# Designing a minibinder for the FHA domain of an Ahniella protein

## The chemical problem

The site studied here is difficult because it is chemically mixed. Acidic side chains lie close to arginines, and between them sit greasy leucines and a valine, along with loop backbone able to form hydrogen bonds. A binder must therefore place charge precisely, since a positive group that suits one neighbour may repel the next, and it must also cover the nonpolar patches.

The target was an FHA domain-containing protein from Ahniella. FHA domains are best known for recognising phosphorylated threonine. The binder was an 87-residue minibinder that met the target mainly through its second and third helices. Its structures and its gains or losses in binding were all computed, not measured, and whether any of these designs really binds is unknown.

Substitutions were tried in sequence, each on the best design so far, called the running best.

Target sequence: MLRIRIRFLSGSKEGTVEVFPTARYDCLYFGRDASCDVRFHPDQDPMVSRNHAVLEWRPQDGPQPVRVLLSDLLSSNGTFLNDRPVREATVVFSGDLVRFGRGGPLVRIELERAEPRDGEERPAVRQTQEMPRAEVADTQRRKIPNEP

Starting binder sequence: MPYYYYYEFMEELEEFREELRSRRGRSRRARRRMRMIDTIKDQFMESGRGVLESIRRRLELYRRRARDEEEDEDLDELIRIVERVLR

Computed backbone of the complex, before any changes:
């Protein structure tokens, strides 16, 4: 099962990470509105609309077991995926950067597999998530980046 | 700007929002459309009529990618509401 991590790289929440298990959420709303799942500061993040963007997912066949799509909710200042404006529902991959408003907060979307383990191993590691190179894996055969 | 068309526009958006809620209140698609309606209302309150052409064009792009008839019809209705004010 995947977990979606929202890592704030700038803006009022810079340095924080919020984690959303895909089994408990069917989408994530981003915005300054109190009802959003990923909530931005109402005063300190003025480039973010009250209802700015939504991340949705559904199962799919293929190497990544879910298809994750980002859509802009007609935000005043736009939504940008890897510096390109989002004009229609757009596929997101792990490591992608999303900016909420030109000059607004930047987050990195991280998709990680939650393995059947508890805290027994840790650091990080994601295992071989495809990010860096890495390695591969498994030396870690037990790795996950947040890891941990 | 004339307060009559402002009021009529906001009422039409709210009527459509309520129709979506009563038709499929908790579906993901209906929730997304209701939030888009809320965004249109916010932008109109903030920037007035001048933002509506940009909103109409963005709705048209979404409609070209509609995945089924319900999504196409919902987006078409939003576009019609916006176009009535732009006339």
């Amino acid at each position: 099962m995947l977990r979606i991590r929202i890592r704030f790289l700038s803006g009022s929440k810079e340095g924080t990470v919020e984690v959303f298990p895909t089994a408990r959420y069917d989408c994530l709303y981003f915005g300054r509105d109190a009802s959003c799942d990923v909530r931005f500061h109402p005063d300190q993040d003025p480039m973010v609309s009250r209802n700015h963007a939504v991340l949705e997912w559904r199962p799919q066949d293929g190497p990544q077991p879910v298809r994750v799509l980002l859509s802009d909710l007609l935000s005043s200042n736009g939504t940008f995926l890897n510096d390109r404006p989002v004009r229609e529902a757009t596929v997101v991959f792990s490591g992608d950067l999303v900016r909420f408003g030109r000059g607004g907060p930047l987050v990195r979307i991280e998709l990680e597999r939650a393995e059947p383990r508890d805290g027994e191993e840790r650091p990080a590691v994601r295992q071989t998530q495809e990010m860096p190179r890495a390695e591969v894996a498994d030396t870690q055969r037990r790795k996950i980046p947040n890891e941990p | 700007m004339p307060y009559y068309y402002y009021y009529e526009f906001m009422e039409e958006l709210e009527e459509f929002r309520e129709e979506l809620r009563s038709r499929r209140g908790r579906s993901r698609r209906a929730r997304r459309r209701m939030r888009m309606i809320d965004t249109i209302k916010d932008q109109f309150m903030e920037s007035g009529r001048g933002v509506l052409e940009s909103i109409r064009r963005r709705l048209e792009l979404y409609r070209r990618r509609a995945r089924d008839e319900e999504e196409d019809e919902d987006l078409d209705e939003l576009i019609r509401i916006v176009e009535r004010v732009l006339r």

In the starting model, binder arginines R28, R31, R32 and R58 approached the target's acidic residues D26, E56 and D72, while M36, T39, I40, L59 and Y62 gathered around target L74.

## Step 1: R35M + R58Y

This pair made the design a far poorer predicted binder, so the starting design remained the running best. In helix 2, R35 had lain against target Y29 and N51 and hydrogen-bonded to S35 and N51. In helix 3, R58 had formed a salt bridge with target D72. With both replaced, the model settled on no reliable arrangement, so there were no new contacts to read. Losing two charged, hydrogen-bonding side chains at once may be the reason, but the pair cannot show which loss mattered more.

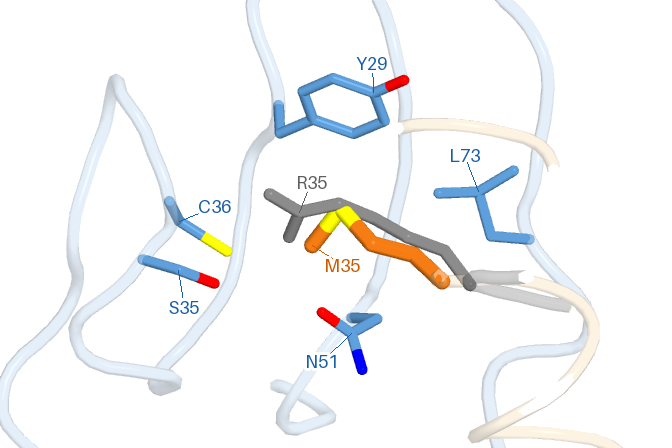
Close-up of R35M, with the old side chain in gray, the new one in orange and target residues Y29, S35, C36, N51 and L73 in blue. Throughout, dashed lines are the polar contacts of just the one model drawn; the discussion ignores those that don't recur across predictions.

## Step 2: R26I

Predicted affinity increased with this single substitution, and the R26I design became the running best. Residue 26 lies in the loop leading into helix 2, and neither the arginine nor the isoleucine held a lasting contact with the target. The interface therefore does not explain the gain.

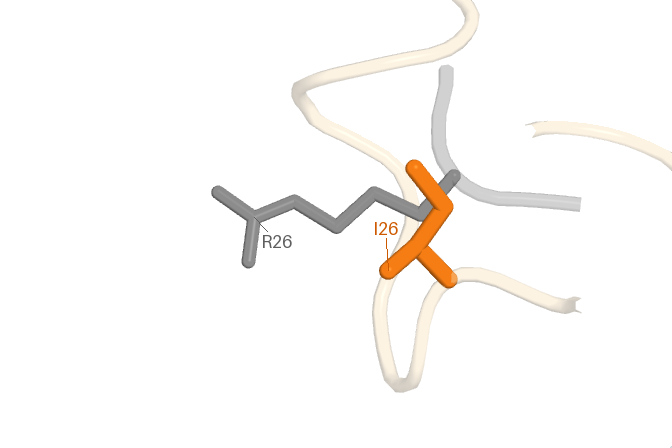
Close-up of R26I, where no target residue is close enough to be drawn.

## Step 3: G25Y + L61R

The model ranked this double substitution as a better binder, and it was carried forward as the running best. Position 25, in the same loop, made no steady contact before or after. In helix 3, L61 had only grazed target R87, whereas R61 lay along it, despite the two positive charges. The longer side chain may have helped by covering more surface, but the charges should oppose this, and the two substitutions were not separated.

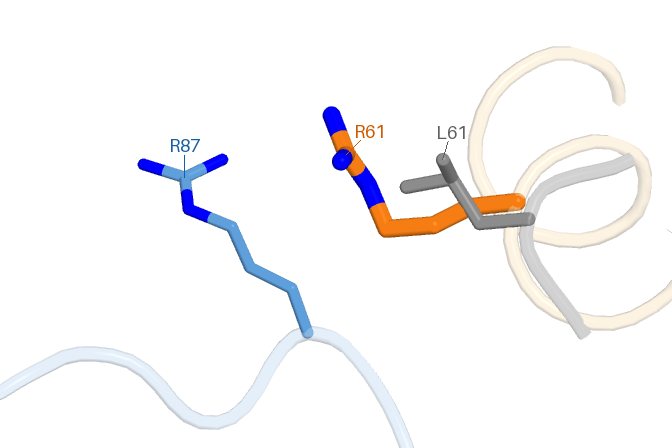
Close-up of L61R beside target residue R87.

## Step 4: S47R

Predicted affinity was essentially unchanged, and the running best stayed as it was. S47, in helix 2, had no steady partner on the target. R47 reached only the fringe of target S76 and N77, which are polar but uncharged and so offer an arginine no salt bridge. That probably explains why the added charge brought no benefit.

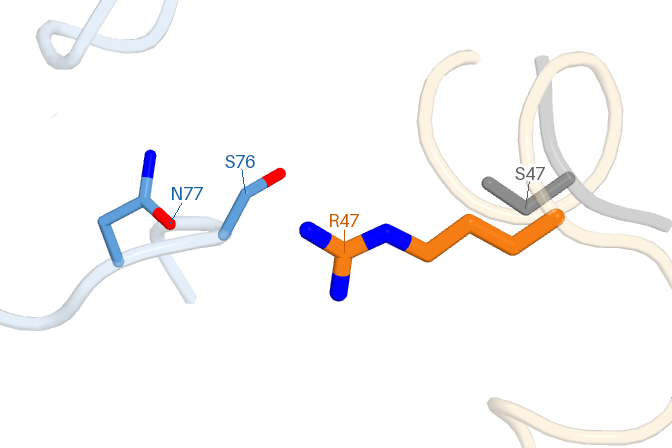
Close-up of S47R near target residues S76 and N77.

## Step 5: R32Q + I40V + L59S

Together these substitutions made the design much less likely to bind, by the model, and they were not kept. R32 had rested on target V54 and L73 and paired with the acid E56, while I40 and L59 had both covered target L74. The altered design gave no dependable pose. The three changes removed a charge and trimmed nonpolar surface, which may have weakened the interface from two sides, though none can be blamed individually.

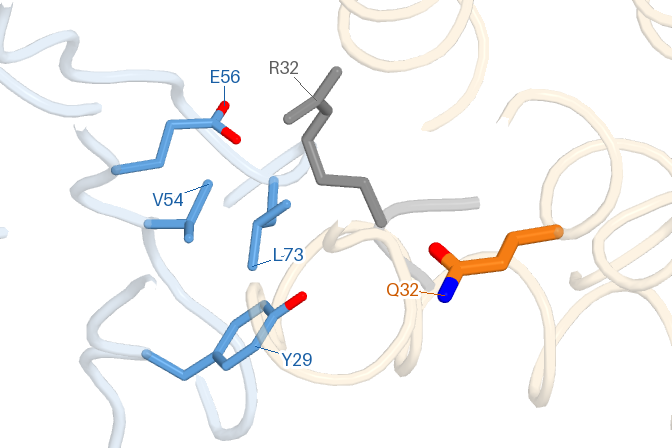
Close-up of R32Q, laid onto the earlier design's pose, with target residues Y29, V54, E56 and L73.

## Step 6: M36L

This was a poorer predicted binder, and the running best did not change. M36, in helix 2, lay against target L73 and L74, and L36 did the same. The binder as a whole shifted, however: R28 lost its hydrogen bond to the backbone of target W57, and R32 lost its contact with V54. Leucine is as greasy as methionine but shorter and branched, so a difference in shape is the likelier cause.

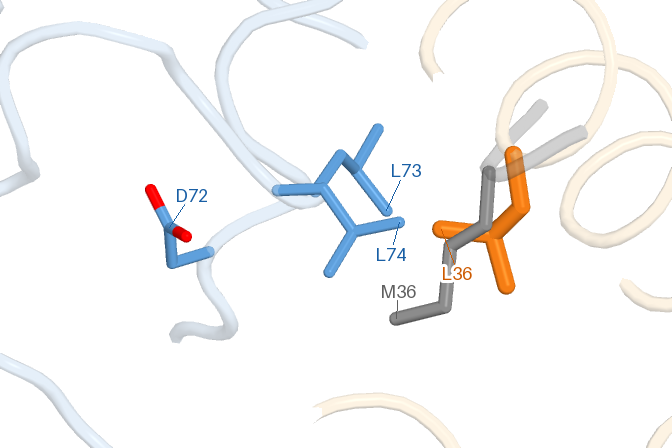
Close-up of M36L with target residues D72, L73 and L74.

## Step 7: T39N

No clear change in predicted affinity followed, and the running best was retained. T39 had hydrogen-bonded to the backbone of target N51 and L73 and touched L74. N39 kept both hydrogen bonds but leaned on N51 instead of L74, in a slightly different pose. Both side chains are small and polar, which probably accounts for the even result.

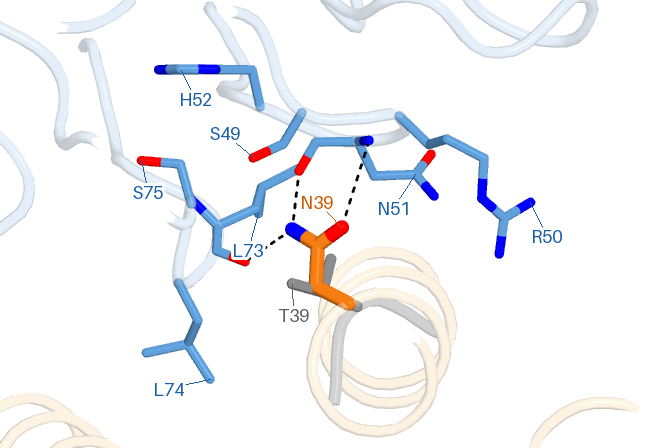
Close-up of T39N with target residues S49, R50, N51, H52, L73, L74 and S75.

## Step 8: R28K + R58Q

The pair was a poorer predicted binder and was set aside. R28, at the start of helix 2, had formed salt bridges with target D26 and E56 and a hydrogen bond to the backbone of W57; K28 only rested against D26. Binder R58 had paired with target D72 and hydrogen-bonded to the backbone of S75, but Q58 kept only its contact with L74. The loss of charge pairing is a reasonable explanation, shared between two positions.

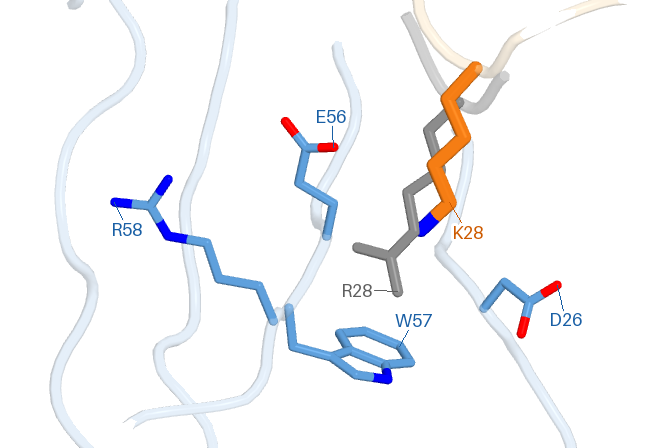
Close-up of R28K with target residues D26, E56, W57 and R58.

## Step 9: R35Y

Predicted affinity decreased sharply, and the running best stood. R35 had touched target Y29 and hydrogen-bonded to S35 and N51. Y35 still lay against Y29 and N51, but without those hydrogen bonds, and R28 lost its salt bridge with E56. The bulky, rigid ring may simply have fitted this spot less well than a flexible chain.

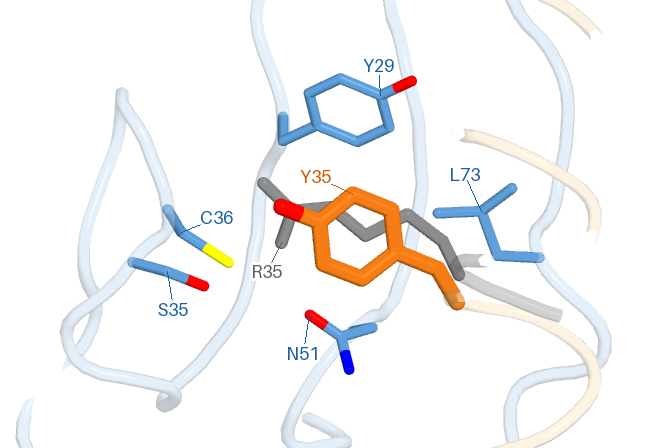
Close-up of R35Y with target residues Y29, S35, C36, N51 and L73.

## Step 10: D42E + R58K

By the model, this combination was less likely to bind, and it was not carried forward. D42, in helix 2, had formed a salt bridge with target R50; E42 touched R50 without pairing. K58 kept the contact with target L74 and the hydrogen bond to the backbone of S75, but lost the salt bridge with D72. Both substitutions preserved charge while changing side-chain size, which suggests that reach matters as well as sign.

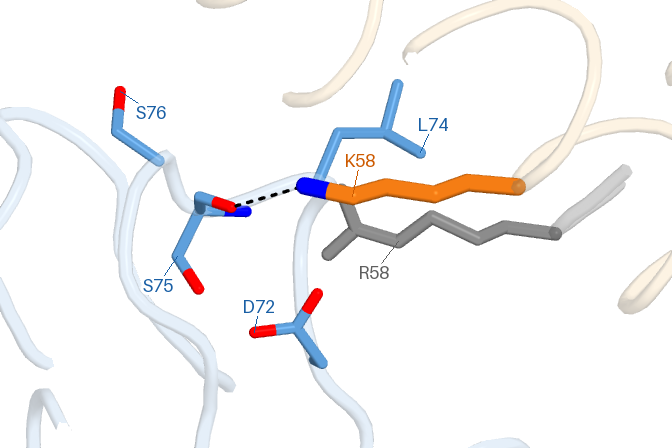
Close-up of R58K with target residues D72, L74, S75 and S76.

## Step 11: R32L + Q43N + R65Q

This triple substitution was a better predicted binder and became the running best. L32 gave up the salt bridge with target E56 and settled against Y29 and V54, while neighbouring R29 took up a salt bridge with E56. N43 kept its hydrogen bond to the backbone of L74 and added one to S76. Q65 exchanged a salt bridge with E88 for a hydrogen bond to the backbone of A89. A greasy side chain beside V54 is a plausible source of the gain, but the three changes were not tested apart.

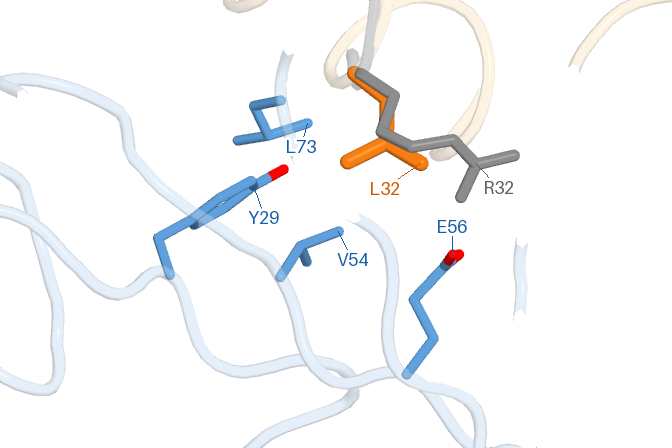
Close-up of R32L with target residues Y29, V54, E56 and L73.

## Step 12: M36L + Q65A

The result was a far poorer predicted binder, and the running best was unchanged. L36 again covered target L73 and L74. A65, however, only brushed E88 and lost the hydrogen bond to the backbone of A89. The pose moved, R29 let go of E56, and Y62 no longer rested on E88. Alanine is too small and nonpolar to replace what glutamine did, which may have added to any cost of M36L.

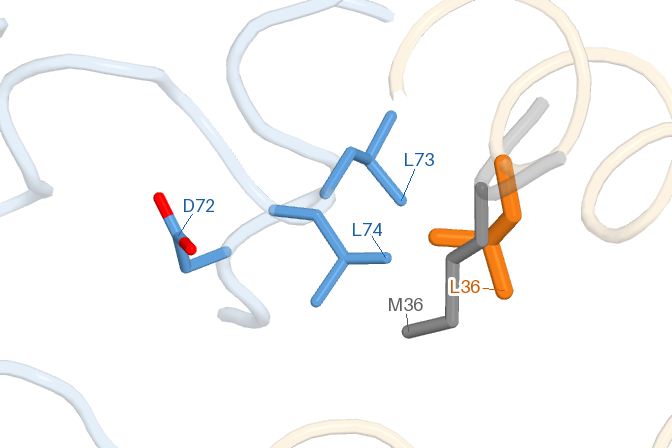
Close-up of M36L with target residues D72, L73 and L74.

## Step 13: N43K + I55Y + L59F

Predicted affinity fell heavily, and none of the three substitutions was kept. N43 had hydrogen-bonded to target S76 and the backbone of L74, L59 had covered L74, and I55 had sat at its edge. No trustworthy pose emerged for the new design. All three new side chains are larger than those they replaced, so crowding around L74 is possible, but the individual effects remain unknown.

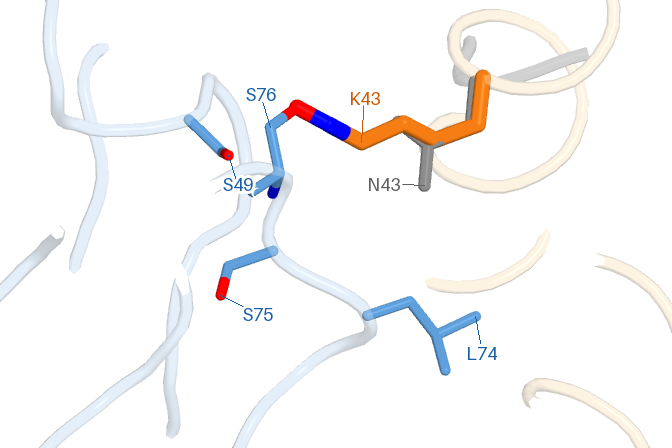
Close-up of N43K with target residues S49, L74, S75 and S76.

## Step 14: I55P + R58L

The model saw no real difference in binding, and the running best was retained. P55 now lay against target L74. L58 lost the salt bridge with D72 and the hydrogen bond to the backbone of S75, but covered D72, L74 and R87. The added nonpolar contact may have offset the lost polar ones.

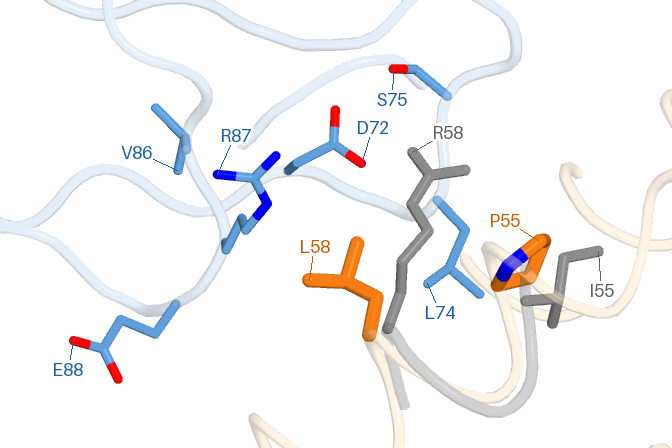
Close-up of R58L and I55P with target residues D72, L74, S75, V86, R87 and E88.

## Step 15: Y62S

This single substitution gave a much poorer predicted binder, and the running best stayed in place. Y62, in helix 3, had rested on target S71 and E88 and hydrogen-bonded to the backbone of D72. S62 reached nothing steadily. A new salt bridge between binder R67 and target E56 evidently did not compensate. Serine is probably too small to fill the space left by the aromatic ring.

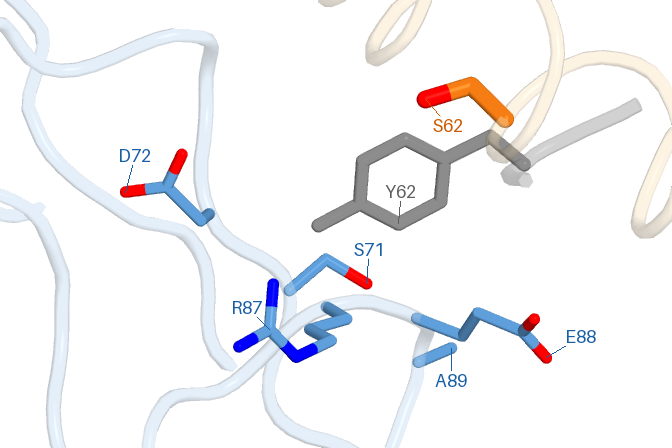
Close-up of Y62S with target residues S71, D72, R87, E88 and A89.

## Step 16: R31Q + R35L

Predicted affinity held level, so the running best was kept. Q31 gained a hydrogen bond to target Y29, which R31 had only grazed. L35 lost the hydrogen bonds to S35 and N51 but still lay against Y29, N51 and L73, in a shifted pose. The retained nonpolar contact may have cushioned the loss, perhaps helped by Q31.

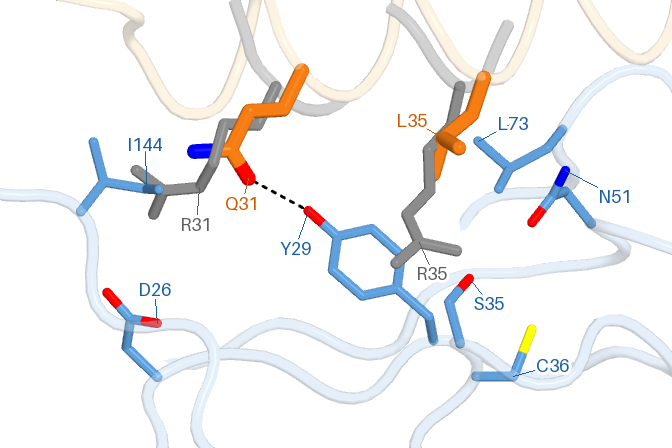
Close-up of R35L and R31Q with target residues D26, Y29, S35, C36, N51, L73 and I144.

## Step 17: L32M

This was a better predicted binder, and it became the running best. L32 had touched target Y29 and V54; M32 kept only V54. The contacts alone do not explain the gain, though methionine's longer, more flexible chain may suit this nonpolar spot.

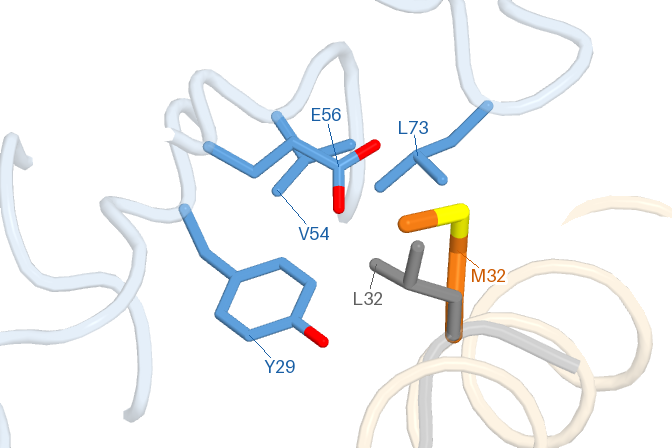
Close-up of L32M with target residues Y29, V54, E56 and L73.

## The overall best design

The design from step 17 was the overall best, and by the model a far better binder than the starting one. It carries G25Y, R26I, R32M, Q43N, L61R and R65Q relative to the start.

Final binder sequence: MPYYYYYEFMEELEEFREELRSRRYISRRARMRMRMIDTIKDNFMESGRGVLESIRRRLERYRRQARDEEEDEDLDELIRIVERVLR

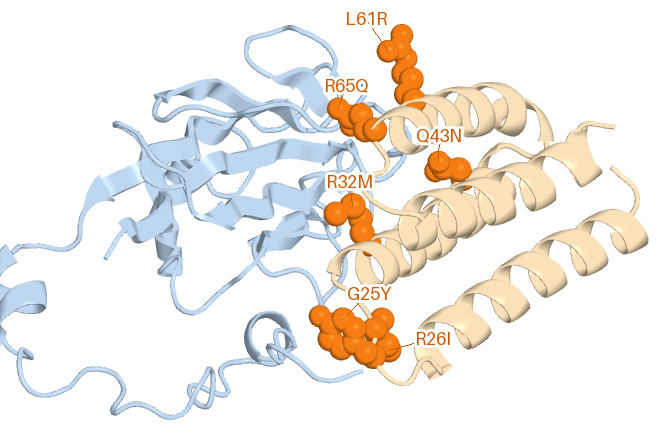
The whole final complex, with the target in pale blue, the binder in pale orange and the side chains that differ from the start shown as orange spheres.

## What this target wants from a binder

The predictions favor a binder that pairs charges at the edges of the site and covers its leucines in between. At the start of helix 2, positive side chains suit target D26 and E56: in the final model R28 and R29 pair with E56, and R31 with D26. Replacing R28 with lysine was unfavorable, though only alongside R58Q, and R31Q was tolerated beside R35L.

Position 32 favors an uncharged, flexible, nonpolar side chain against V54. Methionine improved on leucine in a direct comparison, whereas leucine's advantage over arginine came within a triple substitution. Position 35 is subtler. Arginine remains the safe choice and tyrosine was clearly poor, yet leucine held level alongside R31Q, so the arginine's hydrogen bonds may not be indispensable.

Around target L73 and L74, methionine at 36 was preferred to leucine, while 39 accepted either threonine or asparagine. I40 and L59 are best left alone, although their replacements failed only in groups. Asparagine suits 43, where lysine appeared only in a failed triple. D42 offers target R50 a negative partner, and its replacement by glutamate was tested only with R58K.

On helix 3, Y62 is the clearest anchor: serine there was very costly. R58 pairs well with D72, and its tyrosine, glutamine and lysine replacements all came in losing pairs, but leucine with I55P cost nothing apparent. Glutamine at 65 looks preferable to alanine, with the caveat that alanine was tried only with M36L.

The main things to avoid are shrinking Y62, placing a rigid ring at 35, and assuming that similar side chains are interchangeable. Extra charge with no partner, as at 47, brought no gain. Finally, R26I improved the prediction without touching the target, a reminder that contacts do not account for everything.